The starting design is a 126-residue nanobody modelled against a phosphopantetheine-binding protein from Streptomyces gilvifuscus, possibly a single domain of that protein. All structures here are computed, and whether a mutation strengthens, weakens or preserves binding is likewise calculated, never measured.

Target sequence: VFDSADAATQPGTEAEQLIADIWSEVLDLPGLDIHTNFFALGGHSLLATRIVSRLRAALNTDIPLALIFDNPTIHTMAIALEELLLETVAEPTAADGASIERTPS

Starting nanobody: QVQLVESGGGLVQAGGSLRLSCAASGNISSLYLVGWYRQTPGSQRELVATIVMRKGTDAGNTNYVDSVKGRFTISGDNAKNTVYLQMSSLKPEDTAVYYCNLDEIDEEELSAEDYWGQGTQVTVSS

Residues are numbered sequentially along each chain, not by an antibody scheme. The nanobody lies against a largely helical surface. Its CDR3 covers the target's S45, R56, L65 and F69, using D103, I105, E107, L110 and A112. In CDR2, V52 rests on target F69 and R54 forms a salt bridge with target D70, while in CDR1, L31 and L33 meet target A66 and F39 respectively. Framework residues L47, N61 and N63 also take part. Each trial is compared with the reference, the best design up to that point.

Would the L31I variant be expected to bind the target less well than the starting design? No, comparable binding is predicted. The leucine in CDR1 touches target A66, whereas isoleucine, branched closer to the backbone, finds no steady partner. That small contact seems to contribute little, and the reference stays.

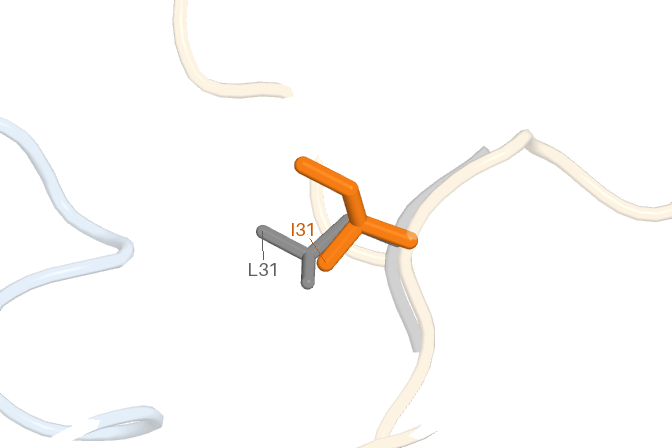
L31I with the old binder laid onto the new pose and no target residue near enough to draw; close-ups show the old side chain gray, the new one orange and target residues blue. The close-ups each come from a single predicted structure, whose polar contacts are dashed; the discussion ignores those that don't recur across predictions.

Would A112V be preferred over the reference for engaging the target? No, neither is predicted to bind better. Alanine and valine at this CDR3 position both rest against target S45. The extra methyl groups fit but reach no new partner, and alanine is kept.

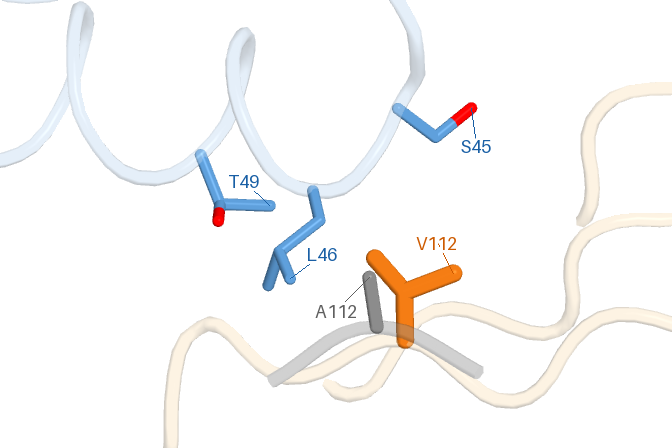
A112V beside target S45, L46 and T49.

What is the binding outcome of E107V? A predicted reduction. The CDR3 glutamate lies against target L65, and with valine the complex cannot be modelled with confidence. Although a hydrophobic residue might seem a natural neighbor for leucine, short, branched valine may lack the reach or backbone shape needed here. Glutamate stays.

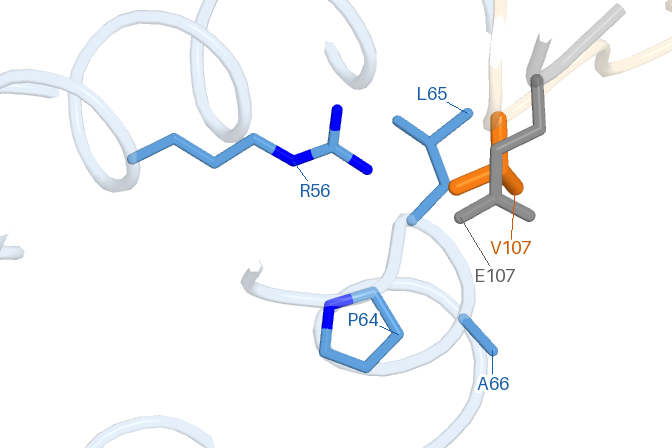
E107V laid onto the earlier pose, with target R56, P64, L65 and A66.

Should A112S be expected to weaken binding? No, the prediction is about level with the reference. Serine keeps alanine's contact with target S45 and adds a hydrogen bond to the backbone of target L46. The bond may only repay the cost of taking a hydroxyl out of water, and the mutation is not adopted.

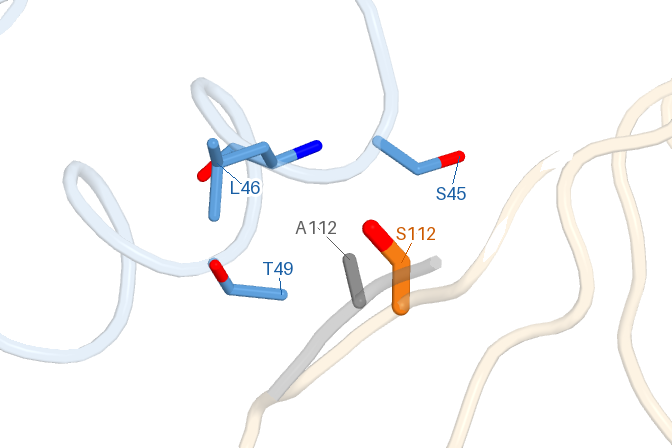
A112S beside target S45, L46 and T49.

Would A112L be a better choice than the reference? No, the reference is predicted to bind better. Alanine sits against target S45, but leucine leaves the nanobody without a reliable placement. Since valine and serine are tolerated, the likely explanation is a pocket of space too small for the longer side chain.

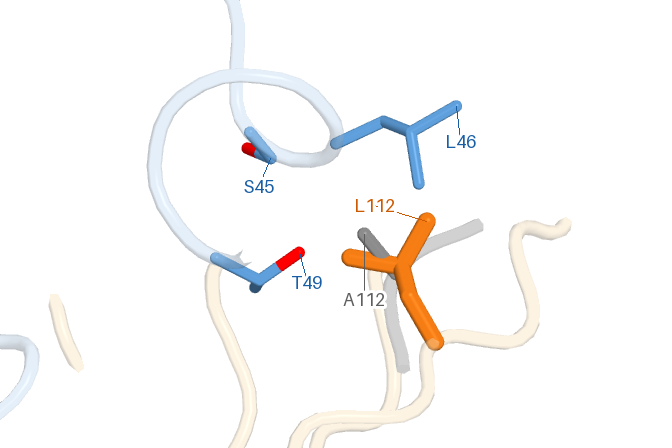
A112L beside target S45, L46 and T49.

What does D114E do to binding? No meaningful shift is predicted. In this design, neither acidic side chain at this CDR3 position holds a steady contact with the target, so the added methylene has little to act on. The starting design remains the reference.

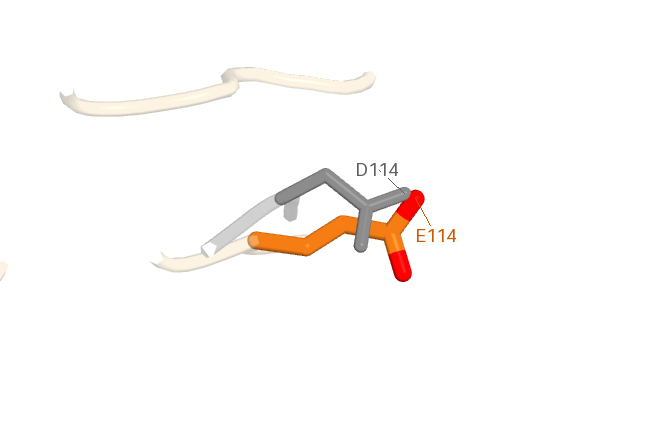
D114E, with no target residue close enough to be drawn.

Would R54L be expected to bind less well than the reference? Yes, weaker binding is predicted. The CDR2 arginine pairs with target D70, and leucine can offer that carboxylate neither a positive charge nor a hydrogen bond. The variant has no dependable pose, which suggests that the salt bridge helps position the nanobody. Arginine is retained.

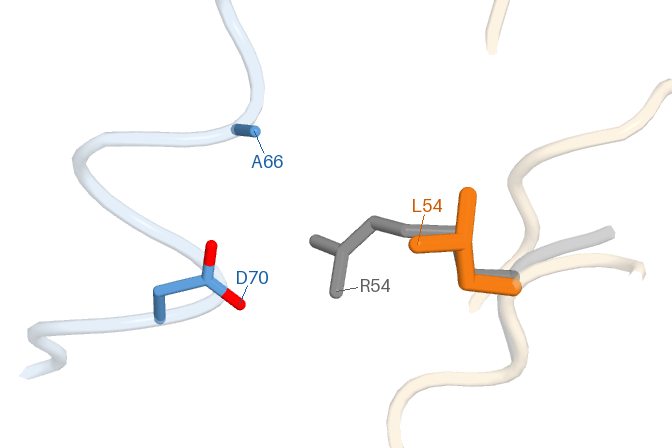
R54L laid onto the earlier pose, with target A66 and D70.

Would D103V be preferred over the reference? Yes, it is predicted to bind far better. The CDR3 aspartate touches target S45 and hydrogen-bonds to its backbone. Valine gives up that bond, keeps the touch and also meets target F69. Burying a carboxylate next to an aromatic ring is costly, so a compact nonpolar group plausibly suits this spot better.

The surrounding interface adjusts too. Binder L47 takes over from N63 in packing against target N37, binder V52 reaches target D70, and binder E107 reaches target P64. The D103V design becomes the reference.

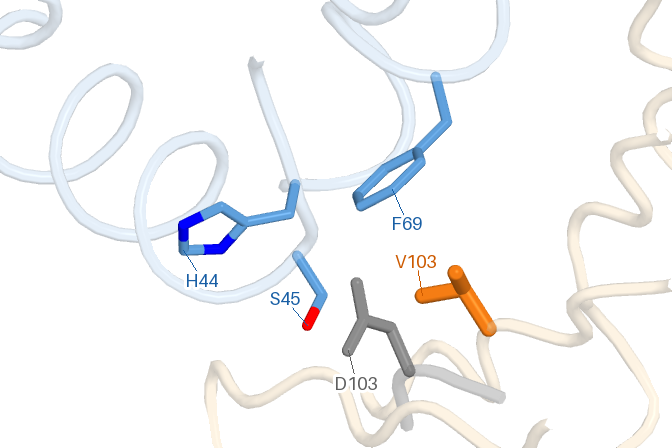
D103V among target H44, S45 and F69.

What is the binding outcome of D114E now that V103 is in place? A predicted reduction. In this reference, D114 hydrogen-bonds to target S45. Glutamate does so too, but binder L47 loses its contact with target N37. Keeping the bond with a longer side chain may nudge the nanobody out of place, though the contacts do not settle the cause. Aspartate stays.

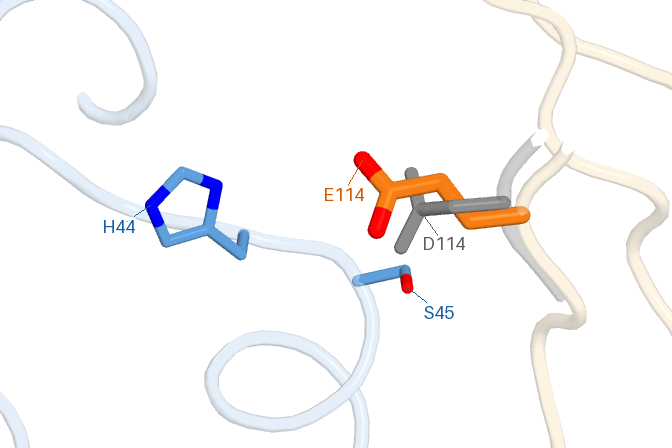
D114E near target H44 and S45.

Should L110F be expected to bind less well than the reference? No, better binding is predicted. The CDR3 leucine now touches only target R56, whereas phenylalanine spreads across the target's helical residues T49, V52, S53, R56 and L65. Its broad ring probably fills a surface that leucine leaves partly uncovered.

Elsewhere, binder A112 gains contact with target S45 and binder D114 bonds to that serine's backbone, while the binder's V52 slips off target D70. The reference now carries D103V+L110F.

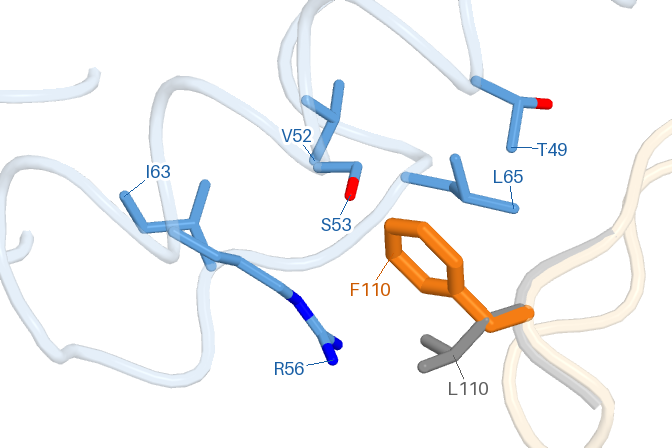
L110F with target T49, V52, S53, R56, I63 and L65.

Would I105P be favored over the reference for engaging the target? No, the reference is predicted to bind far better. Both residues lie against target L65 and F69, so the partners alone do not explain the drop. Binder D114 loses its bond to the backbone of target S45, and binder N63 regains target N37. Proline restricts the backbone and lacks an amide hydrogen, so it may distort CDR3. It is not kept.

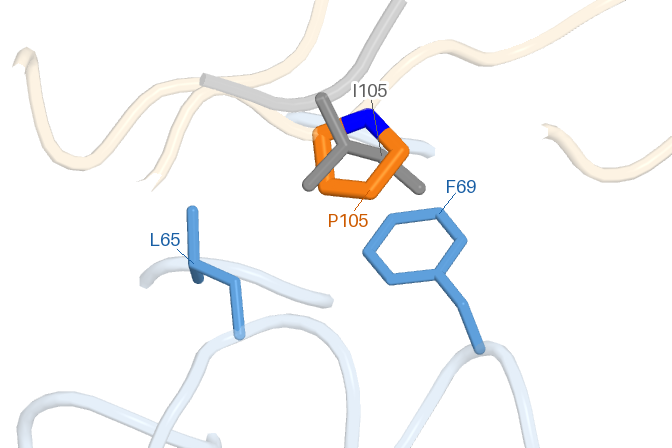
I105P against target L65 and F69.

How does D106L affect binding? No meaningful shift is predicted. This CDR3 aspartate only grazes target L65, and leucine makes no lasting contact. Replacing an acid with a hydrophobic residue seems to achieve little where there is nothing to pack against, and the reference is unchanged.

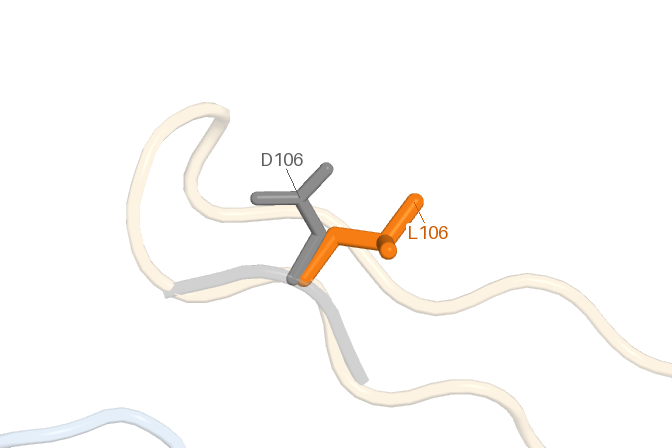
D106L, with no target residue close enough to be drawn.

Is weaker binding predicted for L33H? No, it is expected to bind better than the reference. At this CDR1 position, leucine and histidine both contact target F39 and F69, but a flat imidazole ring may fit the phenylalanines more closely. Binder V52 gains contact with target F69 and D70, and binder N61 with D70. In exchange, binder A112 leaves target S45 and D114 loses its bond to that residue's backbone. The reference becomes L33H+D103V+L110F.

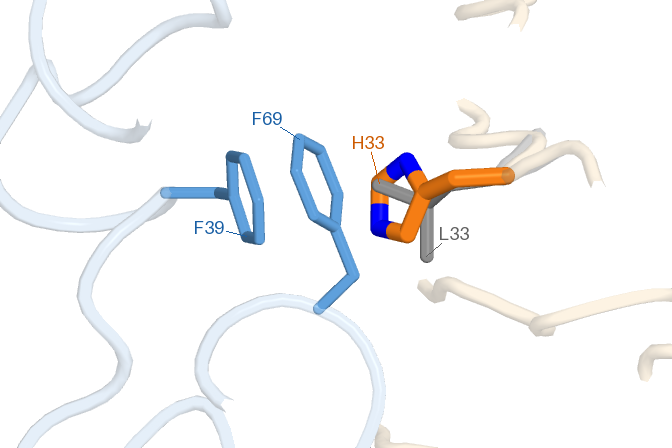
L33H with target F39 and F69.

With H33 present, would I105P be preferred over the reference? No, its predicted binding is far worse. Proline again keeps isoleucine's partners, target L65 and F69. This time binder N61 loses its packing on target D70, and binder N63 shifts from target P72 to N37. A large penalty in both backgrounds supports the idea that proline upsets the loop's shape or fills the space less well. Isoleucine stays.

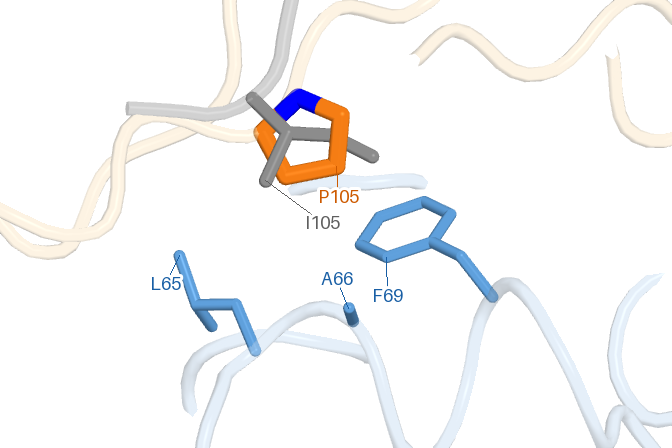
I105P beside target L65, A66 and F69.

What is the binding outcome of D114L? No meaningful shift is predicted. Aspartate's hydrogen bond to target S45 gives way to a glancing touch from leucine, while the backbone of binder A112 picks up a bond to the same serine. The aspartate's bond thus appears replaceable, and the earlier glutamate penalty is unlikely to reflect size alone. The reference keeps D114.

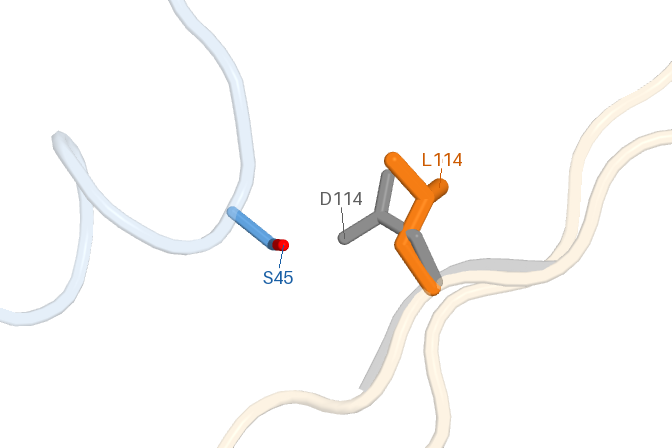
D114L beside target S45.

Would H33V be expected to bind less well than the reference? Yes, weaker binding is predicted. Histidine spans target F39 and F69, but valine reaches only F69. Binder V52 also loses target F69, N61 its packing on target D70, and V103 its touch on target S45. Valine appears too short to bridge the rings as leucine and histidine do, and histidine is retained.

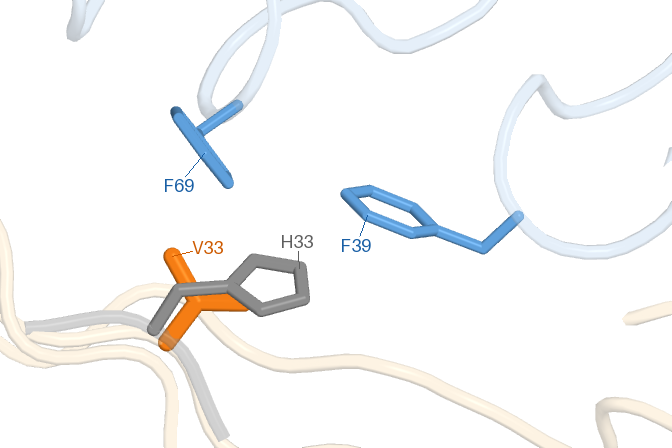
H33V with target F39 and F69.

Would E107Y be preferred over the reference for engaging the target? No, the reference is predicted to bind far better. Here the glutamate lies along target P64 and L65 and hydrogen-bonds to the backbone of L65 and A66. With tyrosine, no trustworthy pose emerges. A carboxylate on a flexible arm suits the exposed amides at the start of a helix, an arrangement that neither bulky tyrosine nor short valine is likely to reproduce. Glutamate stays.

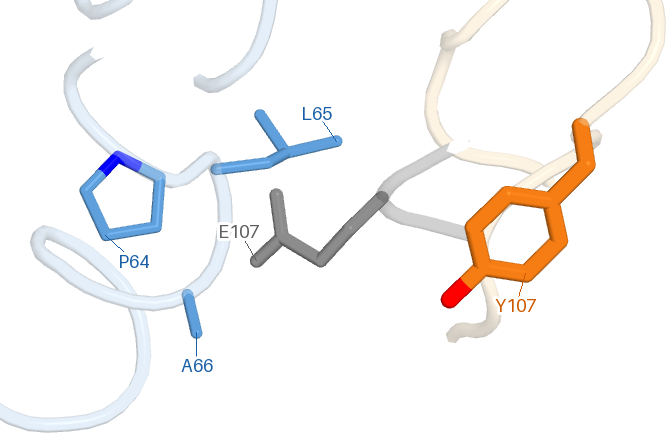
E107Y laid onto the earlier pose, with target P64, L65 and A66.

The best design overall is L33H+D103V+L110F. It has a confidently modelled interface and is predicted to bind far better than the starting nanobody.

Final sequence: QVQLVESGGGLVQAGGSLRLSCAASGNISSLYHVGWYRQTPGSQRELVATIVMRKGTDAGNTNYVDSVKGRFTISGDNAKNTVYLQMSSLKPEDTAVYYCNLVEIDEEEFSAEDYWGQGTQVTVSS

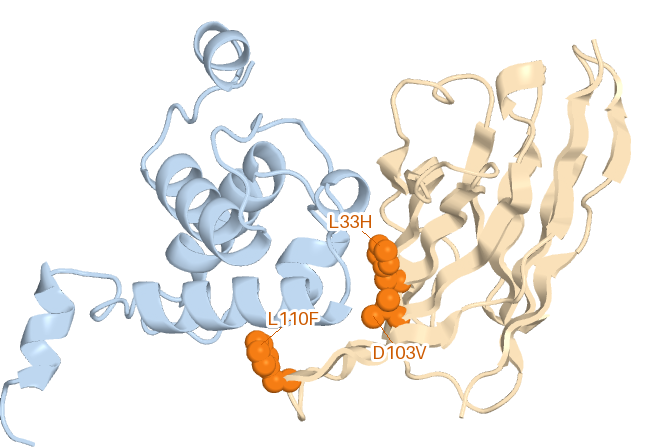
The final complex, with the target pale blue, the binder pale orange and the side chains that differ from the start as orange spheres.

What, then, does this target want from a binder? The predictions favor close, largely nonpolar packing over its F39, L65 and F69. On the nanobody, that means compact valine rather than aspartate at 103, isoleucine at 105, and histidine at 33 to span the target's phenylalanines. A broad aromatic side chain at binder 110 covers the helical patch around target T49, V52, S53 and R56. Binder L47, V52, N61 and N63 line the rest of the interface, though their importance is untested.

The predictions also favor keeping the charged anchors: binder R54 against target D70, and binder E107 against the backbone of target L65 and A66. They argue against leucine at binder 54 or 112, valine at 33, proline at 105, valine or tyrosine at 107, and glutamate at 114 once that position reaches target S45. The other substitutions tried at binder 31, 106, 112 and 114 make little computed difference.